The target is the tail fiber assembly like-protein from Enterobacterales.

Target sequence: MKDEAAETAARLREAEGTKSRLLQMASGKIAPLQDAVDLGLATDEEKSQLAEWKKYRVLVNRVDTSTAPKIDWPKKPEQPRTL

Starting nanobody, numbered sequentially along the chain: QVQLVESGGGLVQPGGSLRLSCVASGFTFSYDVDYLMGWFRQAPGKEREGLSRIDPIGPSDTSYSDSVKGRFTISRDNAKNTVYLQMNSLKPEDTAVYYCARQPWGGVKPSSDFYWGQGTQVTVSS

A model of the two together, with the target as the first chain:
Amino acid sequence: MKDEAAETAARLREAEGTKSRLLQMASGKIAPLQDAVDLGLATDEEKSQLAEWKKYRVLVNRVDTSTAPKIDWPKKPEQPRTL
Amino acid sequence: QVQLVESGGGLVQPGGSLRLSCVASGFTFSYDVDYLMGWFRQAPGKEREGLSRIDPIGPSDTSYSDSVKGRFTISRDNAKNTVYLQMNSLKPEDTAVYYCARQPWGGVKPSSDFYWGQGTQVTVSS
């Protein structure tokens, strides 16, 4: 087995796995926020967070994993405030 | 099983610098995507306080407490499964045990969902 070909395939598979997991995570953040909006229960902060997570999911979906390992993953929405 | 091992603590004079390291095992930084790595500290008789957090995925998304902002810098090396805390302009009030943590994304206060290292002592004294 050629070391370069095996390493390249491993980097691509890792990047594809990361993309899939980021999309699944974003969908999990979106679902309850979308439910709150759909039911007319969302606060202004929840509506803002929903928009940010939807934007994030769009950007992740557009990532080209064939450029692995050089991938510019989008920045996640701002973390909840406070340390 | 998740393990975090801190190193780099020690005795330093006021105004000095230290660099802490935290090596993780039992998970790979780039695999899980819904968590943060962070640094906390605990002085005797005080509660453990958060200092800094970093998202190991994507651009360095970092946050700092007001008490360390501008003096401490969190960073990561995903190839080494390691998070660092560069501590500059150290003060006697920075004396504490410093802990590395893995926490859920969006977590604020310590909870049972956090994974902790055993800590490294930092002492700032003239």

All structures and binding outcomes here are computed predictions, not experimental measurements.

Asp34, in the binder's CDR1 loop, rests against target Met25 and forms a salt bridge with Lys29. How does Asp34Pro affect affinity? Predicted affinity decreases, so the starting design stays. The variant cannot be placed reliably on the target, perhaps because proline both removes the charge and constrains the loop.

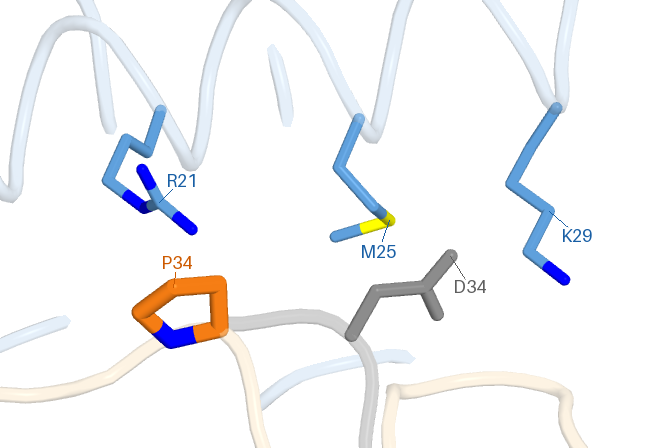
Asp34Pro is shown with the old side chain in gray, the new one in orange and target Arg21, Met25 and Lys29 in blue. These views use one predicted model apiece and draw its polar contacts as dashes; the text follows the consensus of the predictions, so the two can differ.

Would Asp34Glu, which lengthens that same acidic side chain, tighten or loosen the grip? It is predicted to tighten it, and the substitution is kept. Glu34 still meets target Met25 but gives up the salt bridge. Meanwhile, binder Ser30 gains a backbone hydrogen bond to target Arg21, and binder Trp105 reaches Met25 and Lys29, so the benefit may be indirect.

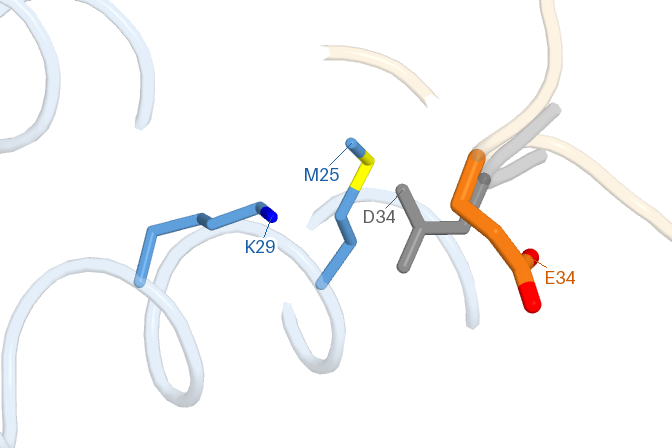
Asp34Glu is shown beside target Met25 and Lys29.

Binder Tyr31, also in CDR1, lies against target Arg21 and makes a backbone hydrogen bond to it. Does Tyr31Ser bind worse than the best design so far? Yes, it is predicted to bind worse. Ser31 keeps the bond but loses the packing, and neighboring Ser30 loses its own bond to Arg21. Serine is probably too small to support the arginine's long side chain.

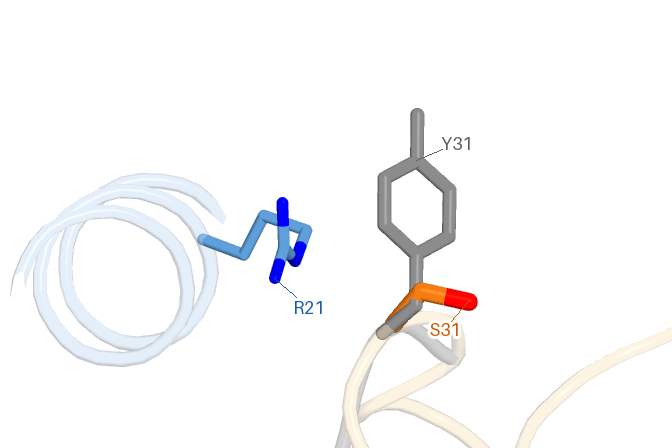
Tyr31Ser is shown beside target Arg21.

Val33 in CDR1 nestles against Arg21 and Leu22 on a target helix, with a backbone hydrogen bond to target Lys76. What does Val33Thr do to affinity? Predicted affinity falls sharply. The same contacts remain, so they do not explain the drop. One possibility is the cost of burying a hydroxyl where a methyl group sat.

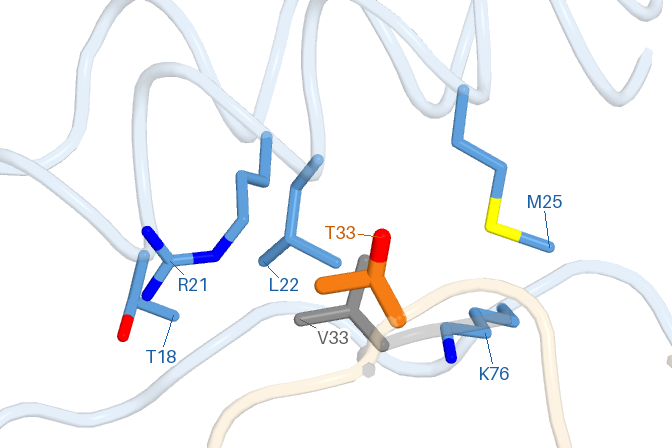
Val33Thr is shown among target Arg21, Leu22, Met25 and Lys76.

Gly58 in CDR2 grazes target Trp73 and Pro74, while Gly107 in CDR3 grazes Gln79. Would Gly58Ile + Gly107Ser tighten or loosen the grip? Likely neither, by prediction, and the pair is set aside. Ile58 leans on target Trp73 and Lys75, and Ser107 brushes Gln79 and Thr82. Binder Arg53 gains contacts while Ser30 and Asp55 lose some, so the changes may cancel.

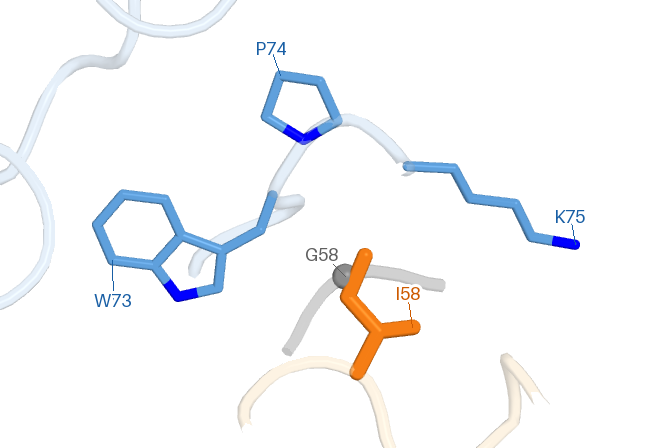
Gly58Ile is shown with target Trp73, Pro74 and Lys75.

Does Gly58Ala, which adds just a methyl beside target Trp73 and Pro74, make a worse binder than the best design so far? No, predicted binding improves, and alanine is carried forward. Ala58 sits against Trp73, and binder Trp105 trades target Met25 for Lys76, though contacts with target Thr18 and Lys75 lapse elsewhere. The methyl plausibly fills a small gap beside the Trp73 ring.

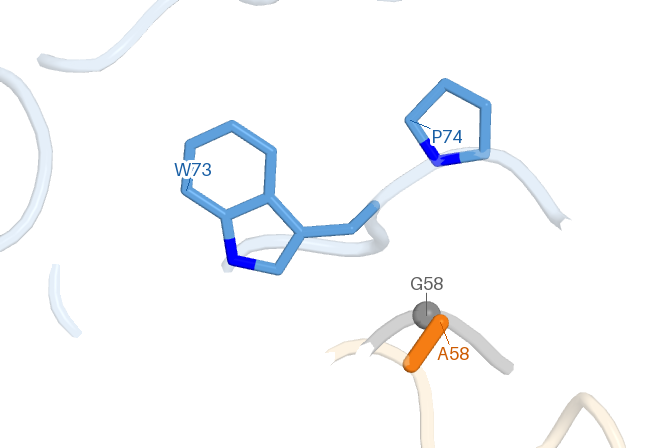
Gly58Ala is shown with target Trp73 and Pro74.

Binder Val33 now touches target Met25 as well as Arg21, Leu22 and Lys76. How does Val33Pro affect affinity? Computed affinity decreases. Proline has the same partners, which leaves the cause unclear, though its ring may fit this site less comfortably than branched valine.

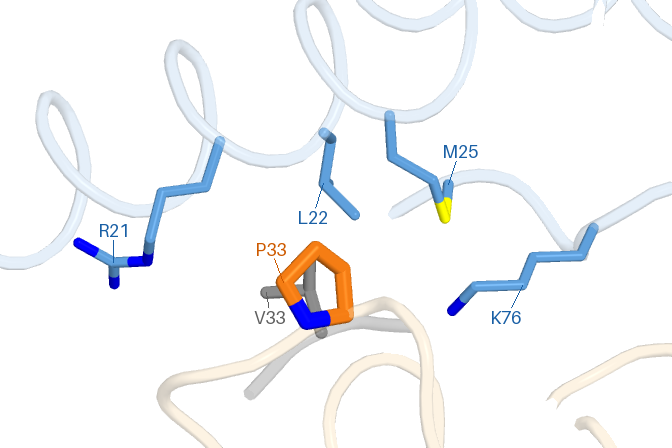
Val33Pro is shown among target Arg21, Leu22, Met25 and Lys76.

Val108 in CDR3 has no lasting contact with the target. Would Val108Thr strengthen or weaken the hold? Probably neither, according to the prediction, so valine stays. Thr108 only skims target Arg81, suggesting a peripheral position where a hydroxyl matters little.

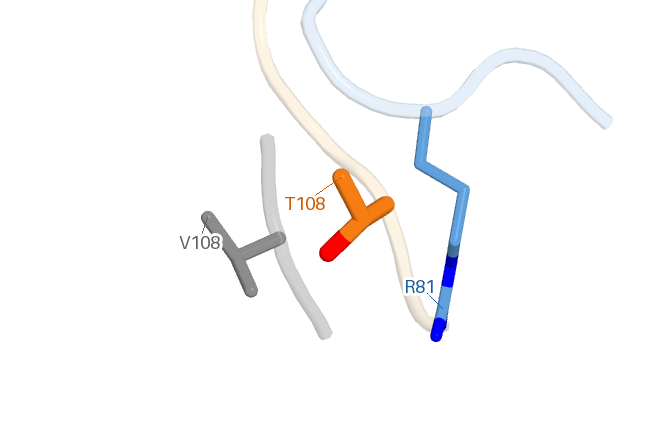
Val108Thr is shown near target Arg81.

Gln103 in CDR3 makes only glancing contact with target Gln79. Is the binder worse after Gln103Ile? Yes, it is expected to bind less well. Ile103 finds no consistent partner on the target. So small a contact change explains little, and the cause may lie in the loop's shape.

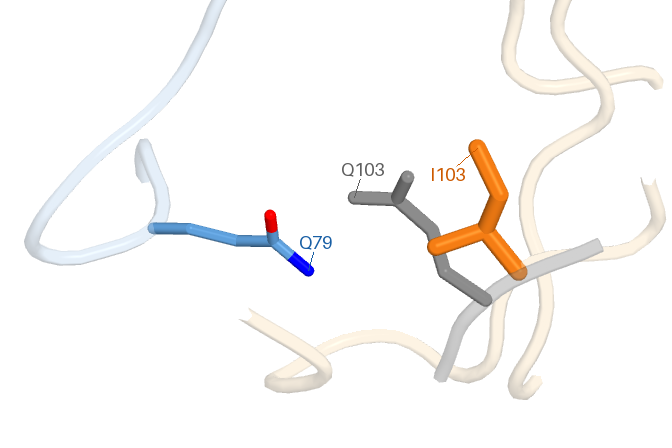
Gln103Ile is shown near target Gln79.

Trp105 in CDR3 lies against target Trp53 and the stretch from Lys76 to Pro80, hydrogen bonding to the Pro77 backbone. Its neighbor Gly106 makes a backbone hydrogen bond to target Gln79. What does Trp105Met + Gly106Thr do to affinity? Predicted affinity decreases. Met105 reaches target Met25, Trp53 and Lys76, but both hydrogen bonds disappear and Thr106 has no stable contact. Either substitution could be responsible.

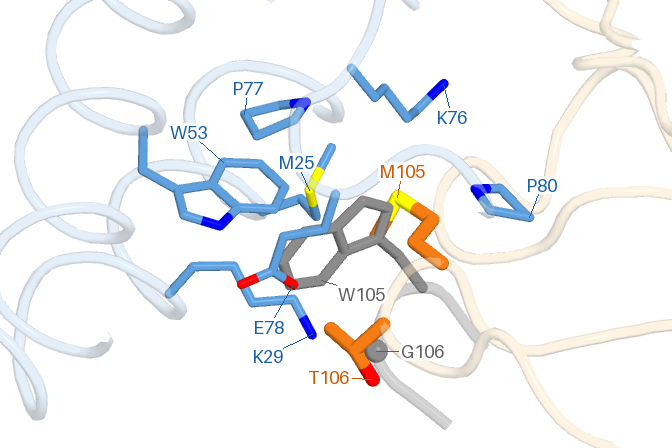
Trp105Met + Gly106Thr is shown with target Met25, Trp53, Lys76 and Pro77.

Asp61 in CDR2 rests on target Lys75 and hydrogen bonds to the Lys76 backbone. Would Asp61Glu tighten or loosen the grip? It loosens the modelled grip. Glu61 keeps both interactions, but binder Val33 parts from target Met25, and binder Ala58 from Trp73. The extra length may nudge the binder out of position.

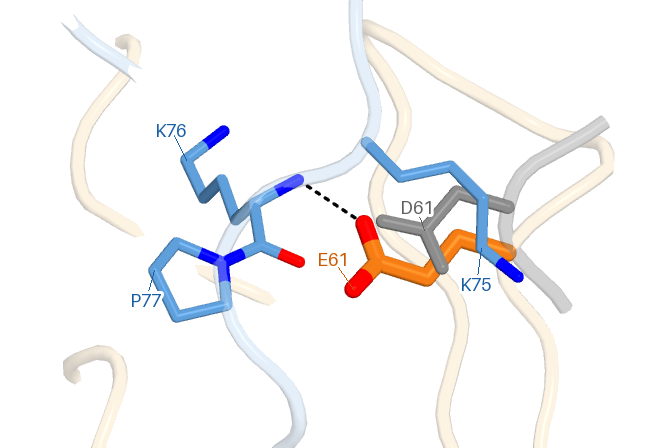
Asp61Glu is shown with target Lys75, Lys76 and Pro77.

Does Gly106Phe, replacing the binder glycine that bonds to target Gln79, bind worse than the best design so far? Yes, predicted binding is weaker. Phe106 loses that bond, and binder Trp105 no longer packs against target Pro77. Since the variant containing Thr106 also loses the bond, this spot may need glycine's small size or flexibility.

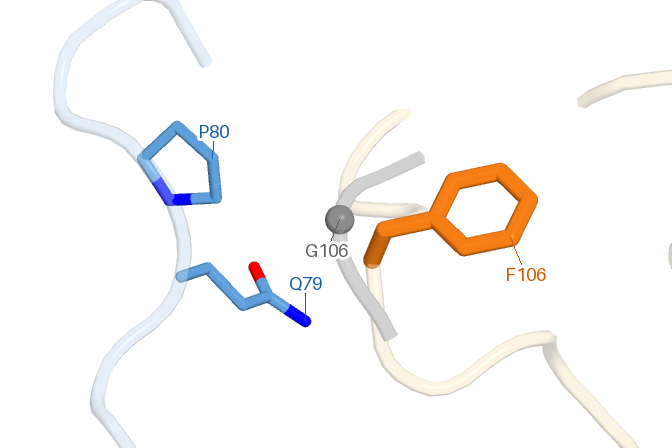
Gly106Phe is shown beside target Gln79 and Pro80.

Arg53 in CDR2 lightly touches target Gln79 and Thr82, and Pro104 in CDR3 just reaches Gln79. How does Arg53Ser + Pro104Gln affect affinity? Computed affinity decreases. Ser53 brushes target Leu83, and Gln104 remains at the edge of Gln79. These faint contacts offer little explanation, and the two effects cannot be separated.

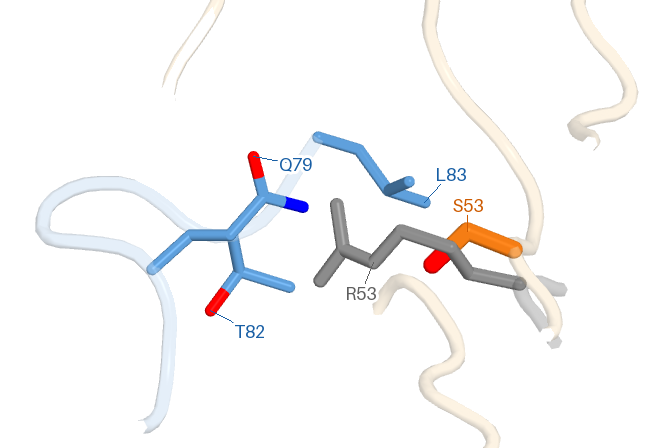
Arg53Ser is shown with target Gln79, Thr82 and Leu83.

Binder Trp105 spans target Trp53 and the loop around Pro77. Would Trp105Phe strengthen or weaken the hold? It is predicted to weaken it. Phe105 retains target Trp53, Lys76 and Gln79 but loses Pro77, Glu78 and Pro80. Like methionine, it lacks tryptophan's breadth and hydrogen-bonding ring nitrogen, which probably both matter.

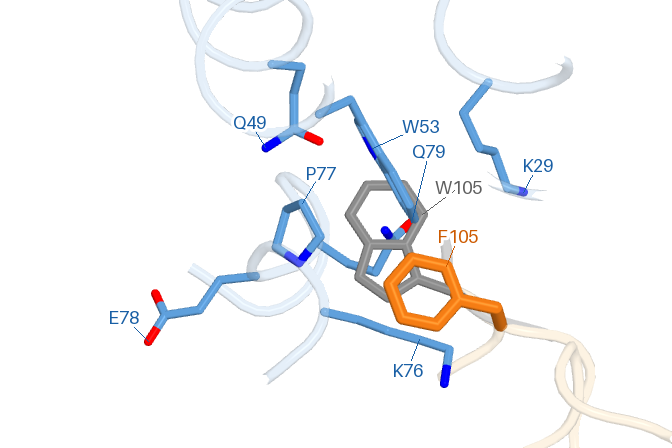
Trp105Phe is shown among target Trp53, Lys76, Pro77, Glu78 and Gln79.

Binder Glu34 lies against target Met25. Is the binder worse after Glu34Met? Yes, it is expected to bind worse. Met34 also meets Met25, so the contacts give no clear reason. A negative charge may suit the nearby target Lys29 even without a salt bridge.

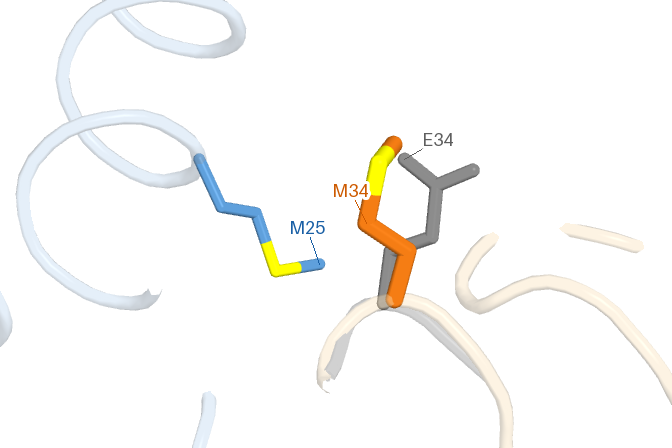
Glu34Met is shown beside target Met25.

Binder Tyr31 packs and bonds with target Arg21, while binder Ala58 touches Trp73. What does Tyr31Thr + Ala58Thr do to affinity? Predicted affinity increases, and both substitutions are kept. Thr31 loses the backbone bond but, unlike serine, preserves the packing against Arg21. Thr58 hydrogen bonds to the backbone of target Trp73 and Pro74 and rests on Lys75. Those bonds are a plausible source of the gain, but neither substitution is tested alone.

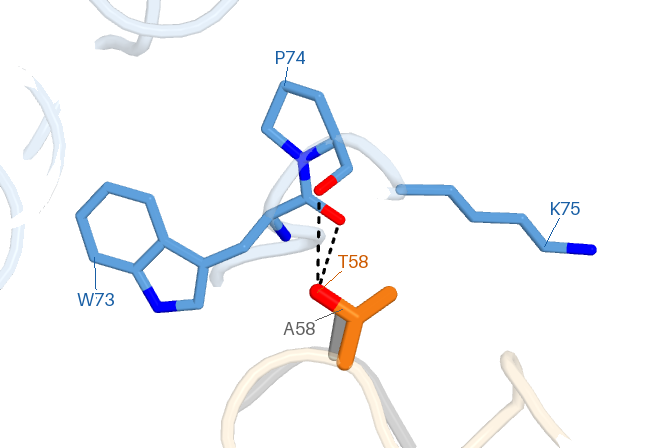
Ala58Thr is shown with target Trp73, Pro74 and Lys75.

Ser30 in CDR1 now only skims target Thr18 and Arg21, as binder Gly107 does Gln79. Would Ser30Thr + Gly107Leu tighten or loosen the grip? Likely neither, as modelled, and the pair is not kept. Thr30 makes a backbone hydrogen bond to Arg21, while Leu107 hardly engages Gln79. Both side chains may be too exposed to add much.

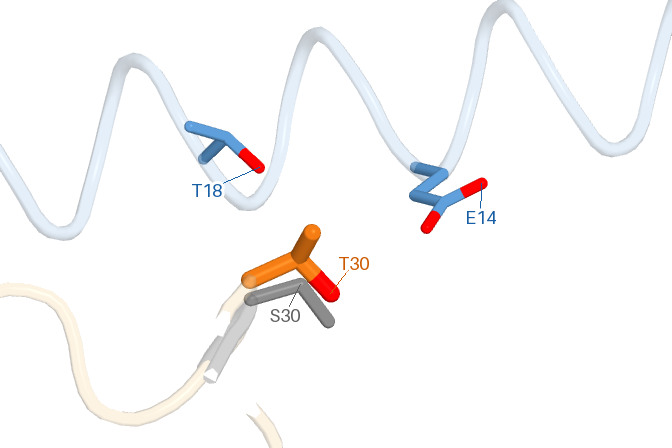
Ser30Thr is shown near target Glu14 and Thr18.

Ile57 in CDR2 fits against target Thr18, Leu22 and Trp73. Does Ile57Asn bind worse than the best design so far? Yes, predicted binding is far worse. Asn57 keeps only a faint touch on Trp73, while binder Arg53 loses target Leu83 and binder Gly106 loses its bond to Gln79. A polar amide seems a poor match for this largely hydrophobic patch.

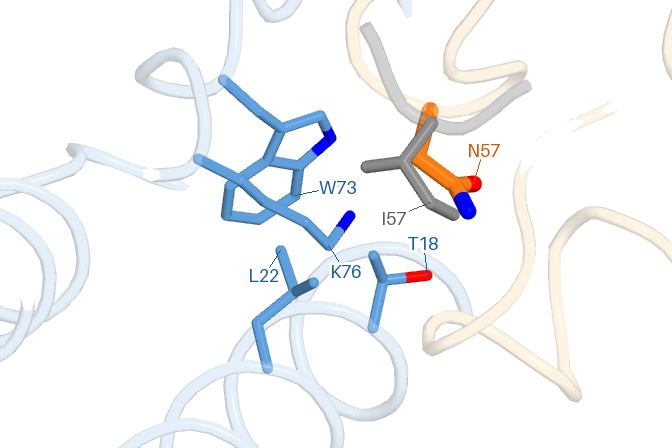
Ile57Asn is shown among target Thr18, Leu22, Trp73 and Lys76.

How does Ile57His, which offers the same patch a ring, affect affinity? Predicted affinity drops steeply, so isoleucine stays. His57 merely grazes target Thr18, Trp73 and Lys76. Binder Thr58 and Gly106 lose their hydrogen bonds, although Trp105 gains target Met25 and Lys29. The flat, polar ring probably cannot seat the loop as isoleucine does.

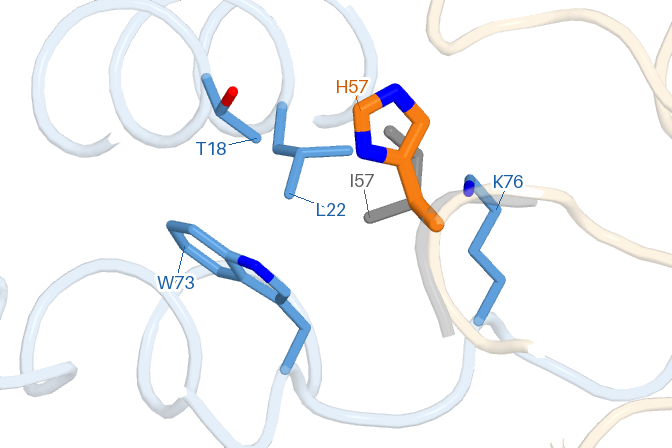
Ile57His is shown among target Thr18, Leu22, Trp73 and Lys76.

The best design overall carries Tyr31Thr + Asp34Glu + Gly58Thr. It is predicted to bind far better than the start, with a confidently modelled interface.

Final sequence: QVQLVESGGGLVQPGGSLRLSCVASGFTFSTDVEYLMGWFRQAPGKEREGLSRIDPITPSDTSYSDSVKGRFTISRDNAKNTVYLQMNSLKPEDTAVYYCARQPWGGVKPSSDFYWGQGTQVTVSS

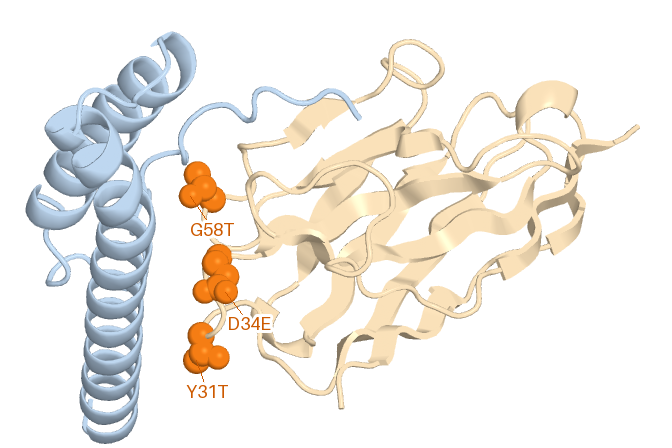
The final complex is shown with the target in pale blue, the binder in pale orange and the side chains that differ from the start as orange spheres.

For this target, the predictions favor nonpolar binder side chains at Val33 and Ile57, covering the helix around target Leu22 and the adjacent Trp73. Polar replacements at these positions are the costliest changes tried. In CDR3 they favor Trp105, which bridges target Trp53 and the Pro77 loop, followed by Gly106 with its backbone bond to Gln79.

Around that core, the predictions prefer glutamate at binder position 34, the shorter aspartate at 61, enough side chain at 31 to pack against target Arg21, and a small residue at 58, where threonine can bond to the target backbone. Binder positions 30, 107 and 108 appear tolerant of the substitutions tried. The predictions argue against proline at 33 or 34, a smaller residue at 105, bulk at 106, and assuming that a residue with little target contact, such as binder Gln103, is free to change.